Client: The target is an MmcQ-like protein from the Bacteroidota/Chlorobiota group: MDIEQARELCLSLPQVEESFPFDDVTLVMKVAGKMFALIPLDSEKKVIALKCDPDRSEHLRMHYEGITGAFHMNKRHWNSVALDSDAPADLIARLIRHSYALVVSKLPKYIRTQPPFDGVQEEQLV

The starting design is a 65-residue minibinder: QPDELYRTPYGRLYRRMKILLDGIHEAGREPDIERAIRILNPDGRFEVDAVRELIEDRIQELREQ

This is the structural model for those sequences.
């Protein structure tokens, strides 16, 4: 998977907005004003930082060289996922959807239970 | 343990935030989020809601320790 594919997948999800809230090289993906992905654009190694369930995060880091704790985020809840590594593209796609779903799952119930979020499911978590 | 964000303005902001919030926590105090935003973003160069989200995430992380 490359940066453009990862970006397009993020933007394909309901109500996703991209921006540069901190600088002009760190692309941030948000849903309902909350970050679910950070993409450094000015690095040689291409990665995406994603939220993940803490227990799942530990399992992923043990099995994939391309998945590490996110140094500049909460390491318990965020992984850095290398886009060109031992992590397969279909896994990275599932991890993007997982991060999005985790953020949606913590939205206030009156938002989360209405369109477009009422179809978002945590079973995207594998 | 530097990563791809280390030399960015984001990476510098994150490390300044961590120093501030960890220091308050180690002193046994609760952080004032609005004051922390003013300290970390004095010129308003960063989006306020994004800075607030980073602060809130770090506070949650410290509570989980």

Where do they meet?

Consultant: The binder's first two helices lie against target Phe22, Phe71, His72 and their neighbours. Its fourth helix runs from target Pro21 and Phe22 past Met35 to the loop carrying Asn74. All structures and binding outcomes here are predictions, and none is a measurement.

Client: Binder Ile24, in helix 2, has no stable contact with the target. Were the binder to carry Ile24 to Gln, how would it fare?

Consultant: Likely far worse than the start, which remains the working design. Gln makes no stable contact either, and binder Glu64 loses its hydrogen bond to target His77. A polar residue here may disrupt the binder's own hydrophobic packing.

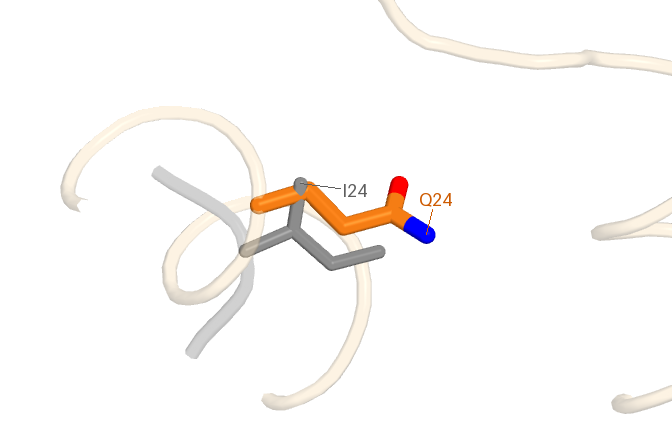
Ile24 to Gln, old side chain gray and new orange, with no target residue (otherwise blue) near enough to draw. Throughout, dashed lines are the polar contacts of just the one model drawn; some don't hold up in repeat predictions, and the text doesn't count them.

Client: Glu61, in helix 4, rests against target Asn74. Does Glu61 to Asp gain or lose affinity?

Consultant: Neither; predicted affinity is conserved. The shorter acid still reaches target Asn74, which may suffice. Ties are not carried forward, so Glu61 stays.

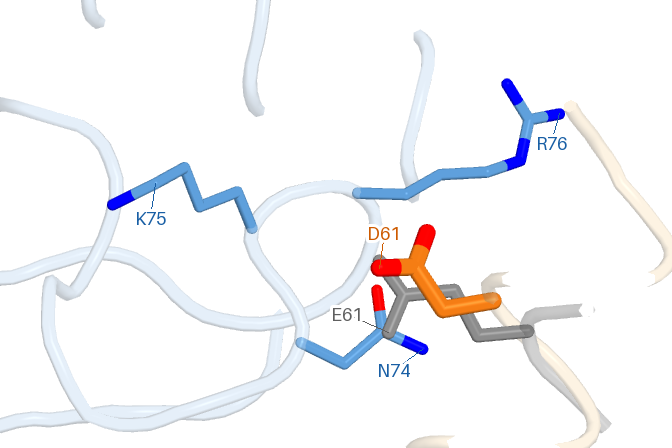
Glu61 to Asp, with target Asn74, Lys75 and Arg76.

Client: Glu4, in helix 1, touches target Pro40, Ser43, Lys45 and Val47. Would Glu4 to Thr be an upgrade?

Consultant: No, the prediction is more of a wash. Thr meets target Asp42 instead, and contacts shift elsewhere, suggesting that this end of the binder is adaptable.

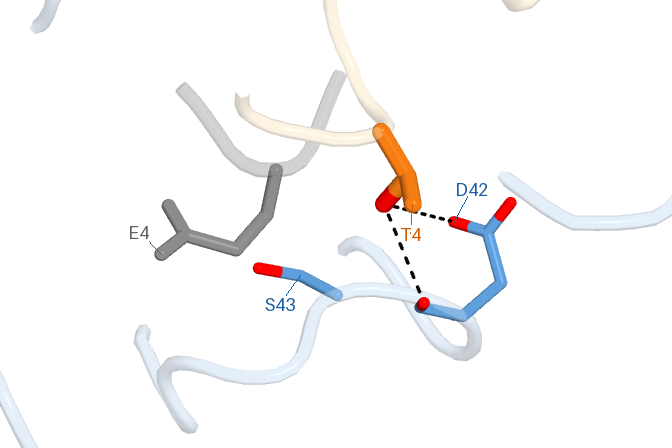
Glu4 to Thr, the old binder overlaid on the new pose, with target Asp42 and Ser43.

Client: Leu13, in helix 2, lies against target Phe22. Can Leu13 to Met out-bind the working design?

Consultant: No, it is predicted to tie. Met covers the same ring, so either hydrophobic side chain seems adequate.

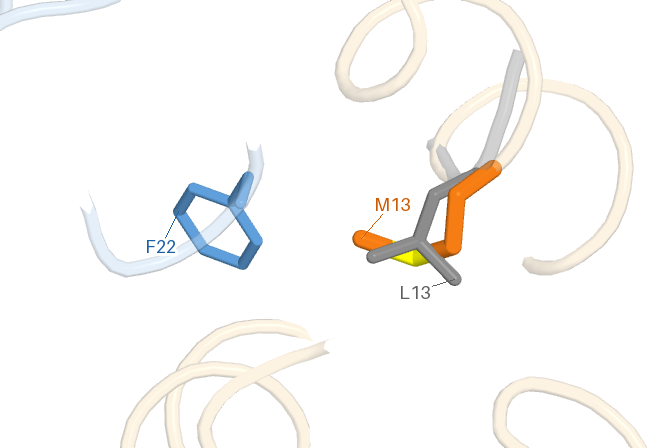
Leu13 to Met, with target Phe22.

Client: Phe46, in a binder loop, also touches target Phe22. Is binding worse after Phe46 to Tyr?

Consultant: No, modelled binding is about the same. Tyr preserves the aromatic contact, and its hydroxyl apparently adds little.

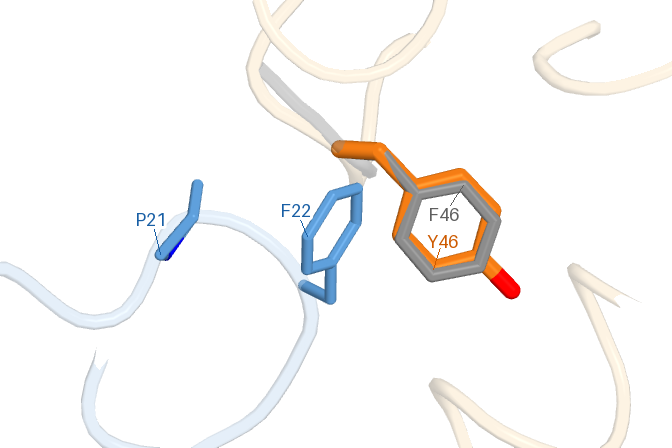
Phe46 to Tyr, with target Pro21 and Phe22.

Client: Neighbouring Glu47 forms a salt bridge with target Lys30 and sits against target Pro21, their backbones hydrogen bonded. How does Glu47 to Met compare?

Consultant: It closely matches the working design in predicted affinity. The salt bridge goes, but both Pro21 contacts survive, so the charge pair looks dispensable.

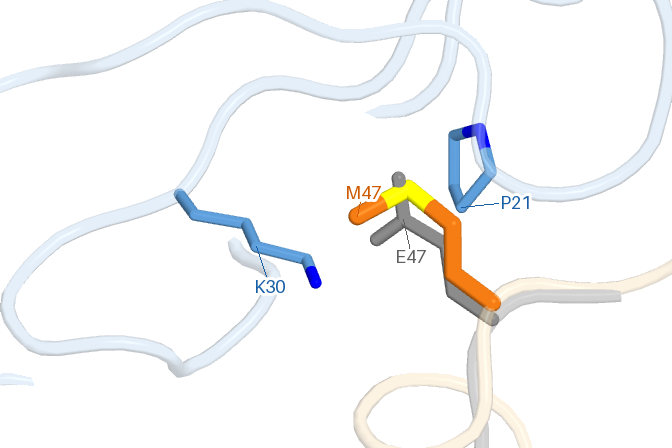
Glu47 to Met, with target Pro21 and Lys30.

Client: Val51, in helix 4, only grazes target Phe22. How would the binder fare with Val51 to Leu?

Consultant: Likely better, so Leu51 enters the working design. It too only grazes the ring, while binder Asp57 gains contact with target Asn74. The larger side chain might adjust how the helix sits, but its own contacts don't explain the gain.

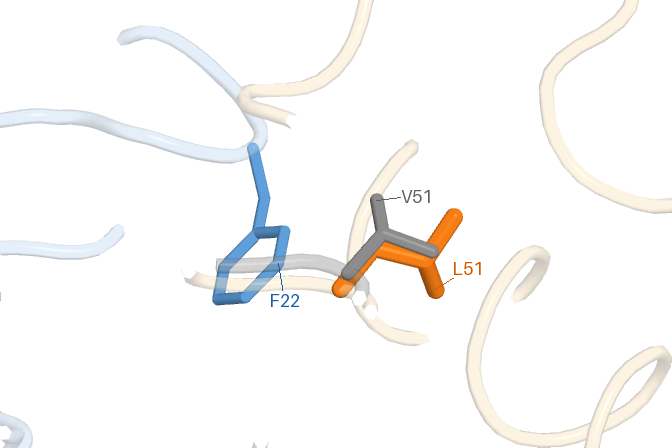
Val51 to Leu, with target Phe22.

Client: Further along that helix, Gln60 just brushes target Asn74. Does Gln60 to Asn gain or lose affinity?

Consultant: Computed affinity holds level. Asn has no lasting target contact, and binder Asp57 slips off target Asn74, which suggests that neither contact is decisive.

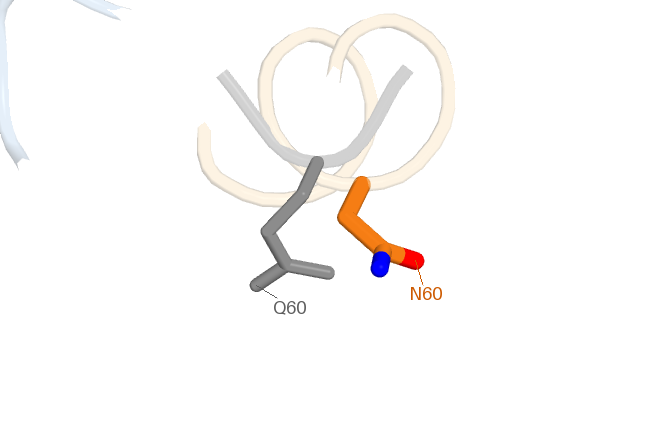
Gln60 to Asn, with no target residue near enough to draw.

Client: By this round Leu5, in helix 1, lies against target Phe71 and His72. Suppose we swap Leu5 to His. Is that an upgrade?

Consultant: Yes, a predicted upgrade, and it is carried forward. His5 keeps both contacts and adds a backbone hydrogen bond to target His72. Binder Arg7 gains a salt bridge with target Asp42, while binder Tyr14 leaves target Met73. The benefit may come from how this whole segment settles.

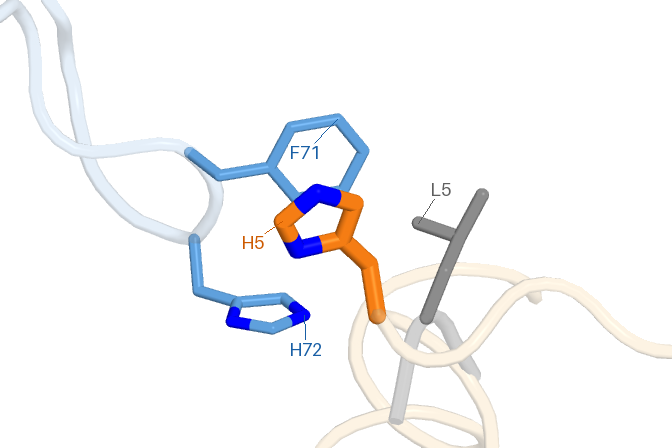
Leu5 to His, with target Phe71 and His72.

Client: Tyr14, in helix 2, now touches target Phe71 and His72 and hydrogen bonds to the Phe71 backbone. Can Tyr14 to Asn out-bind the working design?

Consultant: Yes, the prediction says it can, and Asn14 joins His5 and Leu51. Asn touches only target His72, but binder Tyr6 now meets that residue too, and binder Lys18 bonds to its backbone. Although some other hydrogen bonds vanish, removing the bulky ring plausibly lets these neighbours approach the loop.

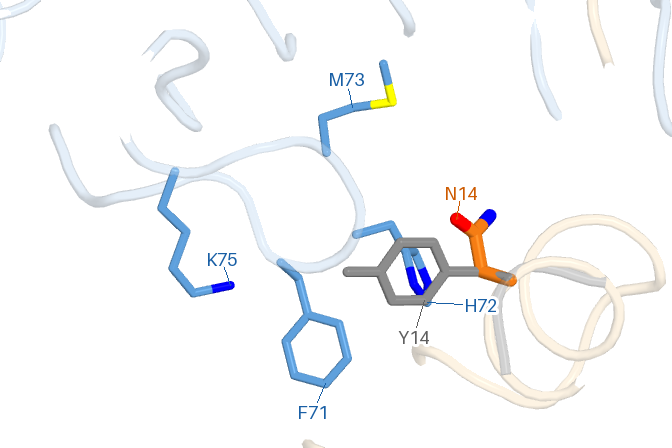
Tyr14 to Asn, with target Phe71, His72, Met73 and Lys75.

Client: Ala50, in helix 4, sits against target Pro21 and Phe22. Does Ala50 to Gln make a worse binder?

Consultant: No, it is expected to bind about the same. Gln additionally reaches target Lys30 and Met35 and hydrogen bonds to the target's Gly33 backbone. The cost of immobilizing a flexible polar side chain and stripping its water may cancel those gains.

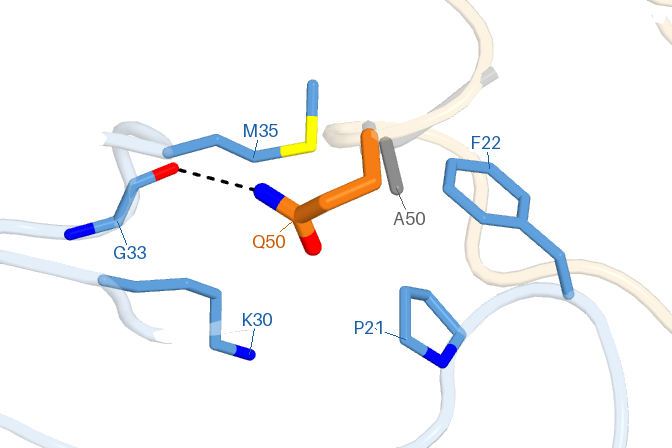
Ala50 to Gln, with target Pro21, Phe22, Lys30, Gly33 and Met35.

Client: Binder Leu51 still only skims target Phe22. How does reverting Leu51 to Val compare?

Consultant: It is a close match in computed affinity, and Val skims the same ring. Leu51 stays, but its earlier advantage may depend on the surrounding sequence, since it doesn't show with His5 and Asn14 present.

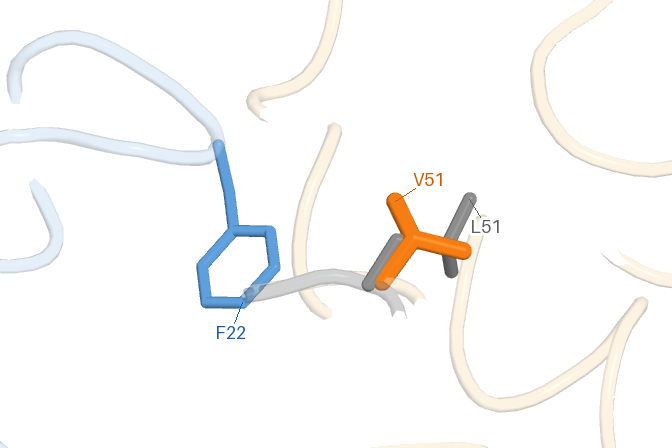
Leu51 to Val, with target Phe22.

Client: Lys18, in helix 2, hydrogen bonds to the backbone of target His72. How would the binder fare carrying Lys18 to Val?

Consultant: Likely worse, so Lys18 stays. Val has no stable target contact, and binder Asp57 loses its contact with target Met73 and its hydrogen bond to target Trp78. Val's short side chain cannot donate a hydrogen bond and suits helices less well; either could contribute.

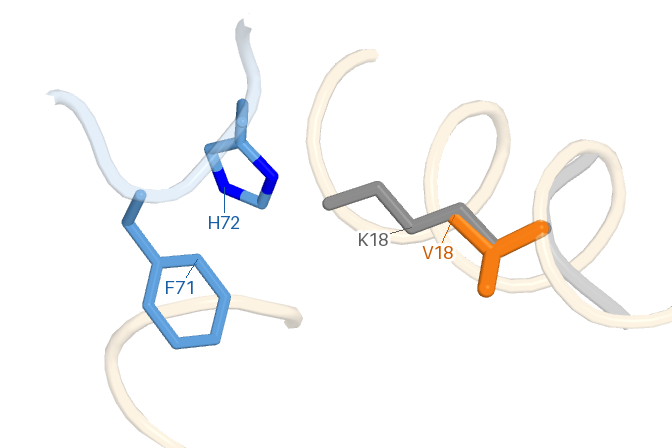
Lys18 to Val, with target Phe71 and His72.

Client: Binder Glu4 now touches target Ser43 and bonds to the backbone of target Glu44, close to that residue's negative charge. Does Glu4 to Phe gain or lose affinity?

Consultant: Neither, as modelled. Phe finds no lasting partner. Relief from charge repulsion may offset the lost bond, or the position may simply matter little.

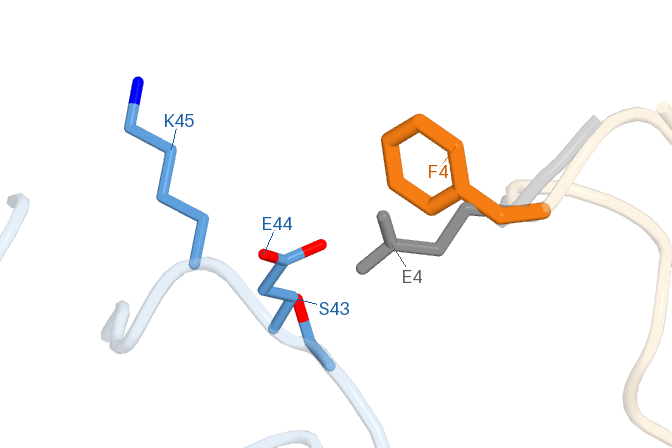
Glu4 to Phe, with target Ser43, Glu44 and Lys45.

Client: Tyr10, in helix 2, nestles among target Phe22, Thr26, Leu38 and His72, with a backbone hydrogen bond to target Asp23. Would Tyr10 to Phe be an upgrade?

Consultant: No, it is expected to be a wash. Phe retains all those contacts, so the ring and backbone seem to do the work without the hydroxyl.

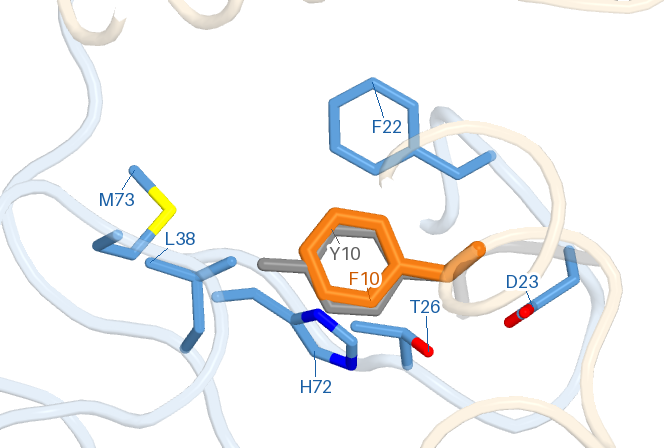
Tyr10 to Phe, with target Phe22, Asp23, Thr26, Leu38, His72 and Met73.

Client: Binder Phe46 still leans on target Phe22. Can Phe46 to Ile beat the working design?

Consultant: No, they tie in predicted binding. Ile keeps that contact. Taken with the Tyr result, this suggests that hydrophobic bulk is enough, aromatic or not.

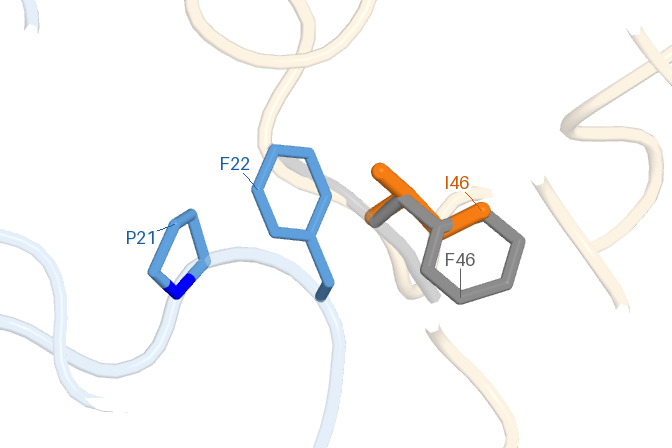
Phe46 to Ile, with target Pro21 and Phe22.

Client: Binder Glu4 remains beside target Ser43 and Glu44. Is binding worse after Glu4 to Asn?

Consultant: No, computed binding is much the same. Asn makes no stable contact, but binder Asp3 takes over the Ser43 contact and the bond to the Glu44 backbone, perhaps compensating.

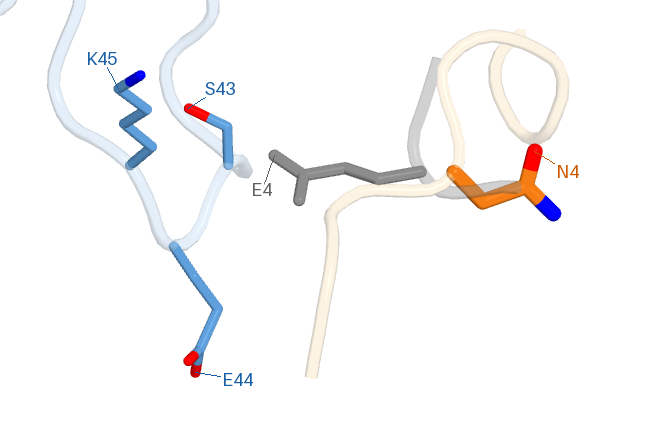
Glu4 to Asn, with target Ser43, Glu44 and Lys45.

Client: Which design is best overall?

Consultant: The one combining Leu5 to His, Tyr14 to Asn and Val51 to Leu. It is predicted to bind far better than the start, and its interface is modelled with confidence. Its sequence is: QPDEHYRTPYGRLNRRMKILLDGIHEAGREPDIERAIRILNPDGRFEVDALRELIEDRIQELREQ

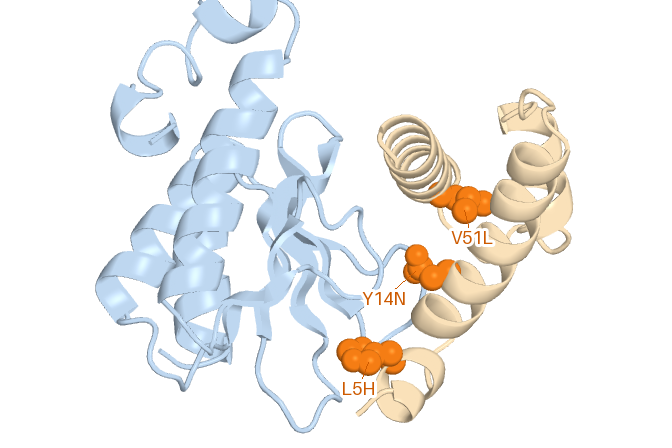
The final complex, with the target pale blue, the binder pale orange and the changed side chains as orange spheres.

Client: So what does this target want from a binder?

Consultant: The predictions favor a hydrophobic cluster around target Phe22, supplied by binder Tyr10, Leu13, Phe46, Ala50 and Leu54. There is latitude here: Phe serves at position 10, Met at 13, Tyr or Ile at 46, and even Gln at 50. Binder position 47 holds target Pro21 partly through its backbone and appears not to need a charge.

Around target Phe71 and His72, side chain choice seems to matter more. The predictions favor His over Leu at binder position 5, compact Asn over Tyr at 14, and Lys at 18, long enough to donate a hydrogen bond to the target backbone. In helix 4, binder Glu53 meets target Met35, while binder Asp57, Glu61 and Glu64 make polar contacts along target Asn74 to Trp78, though their individual worth is largely untested. Leu at binder position 51 is reasonable, with Val its equal in the final setting.

The mutations to avoid are Lys18 to Val, which gives up that hydrogen bond, and above all Ile24 to Gln, where a hydrophobic residue probably supports the fold. Little predicted gain comes from varying binder position 4, or from adding contacts for their own sake.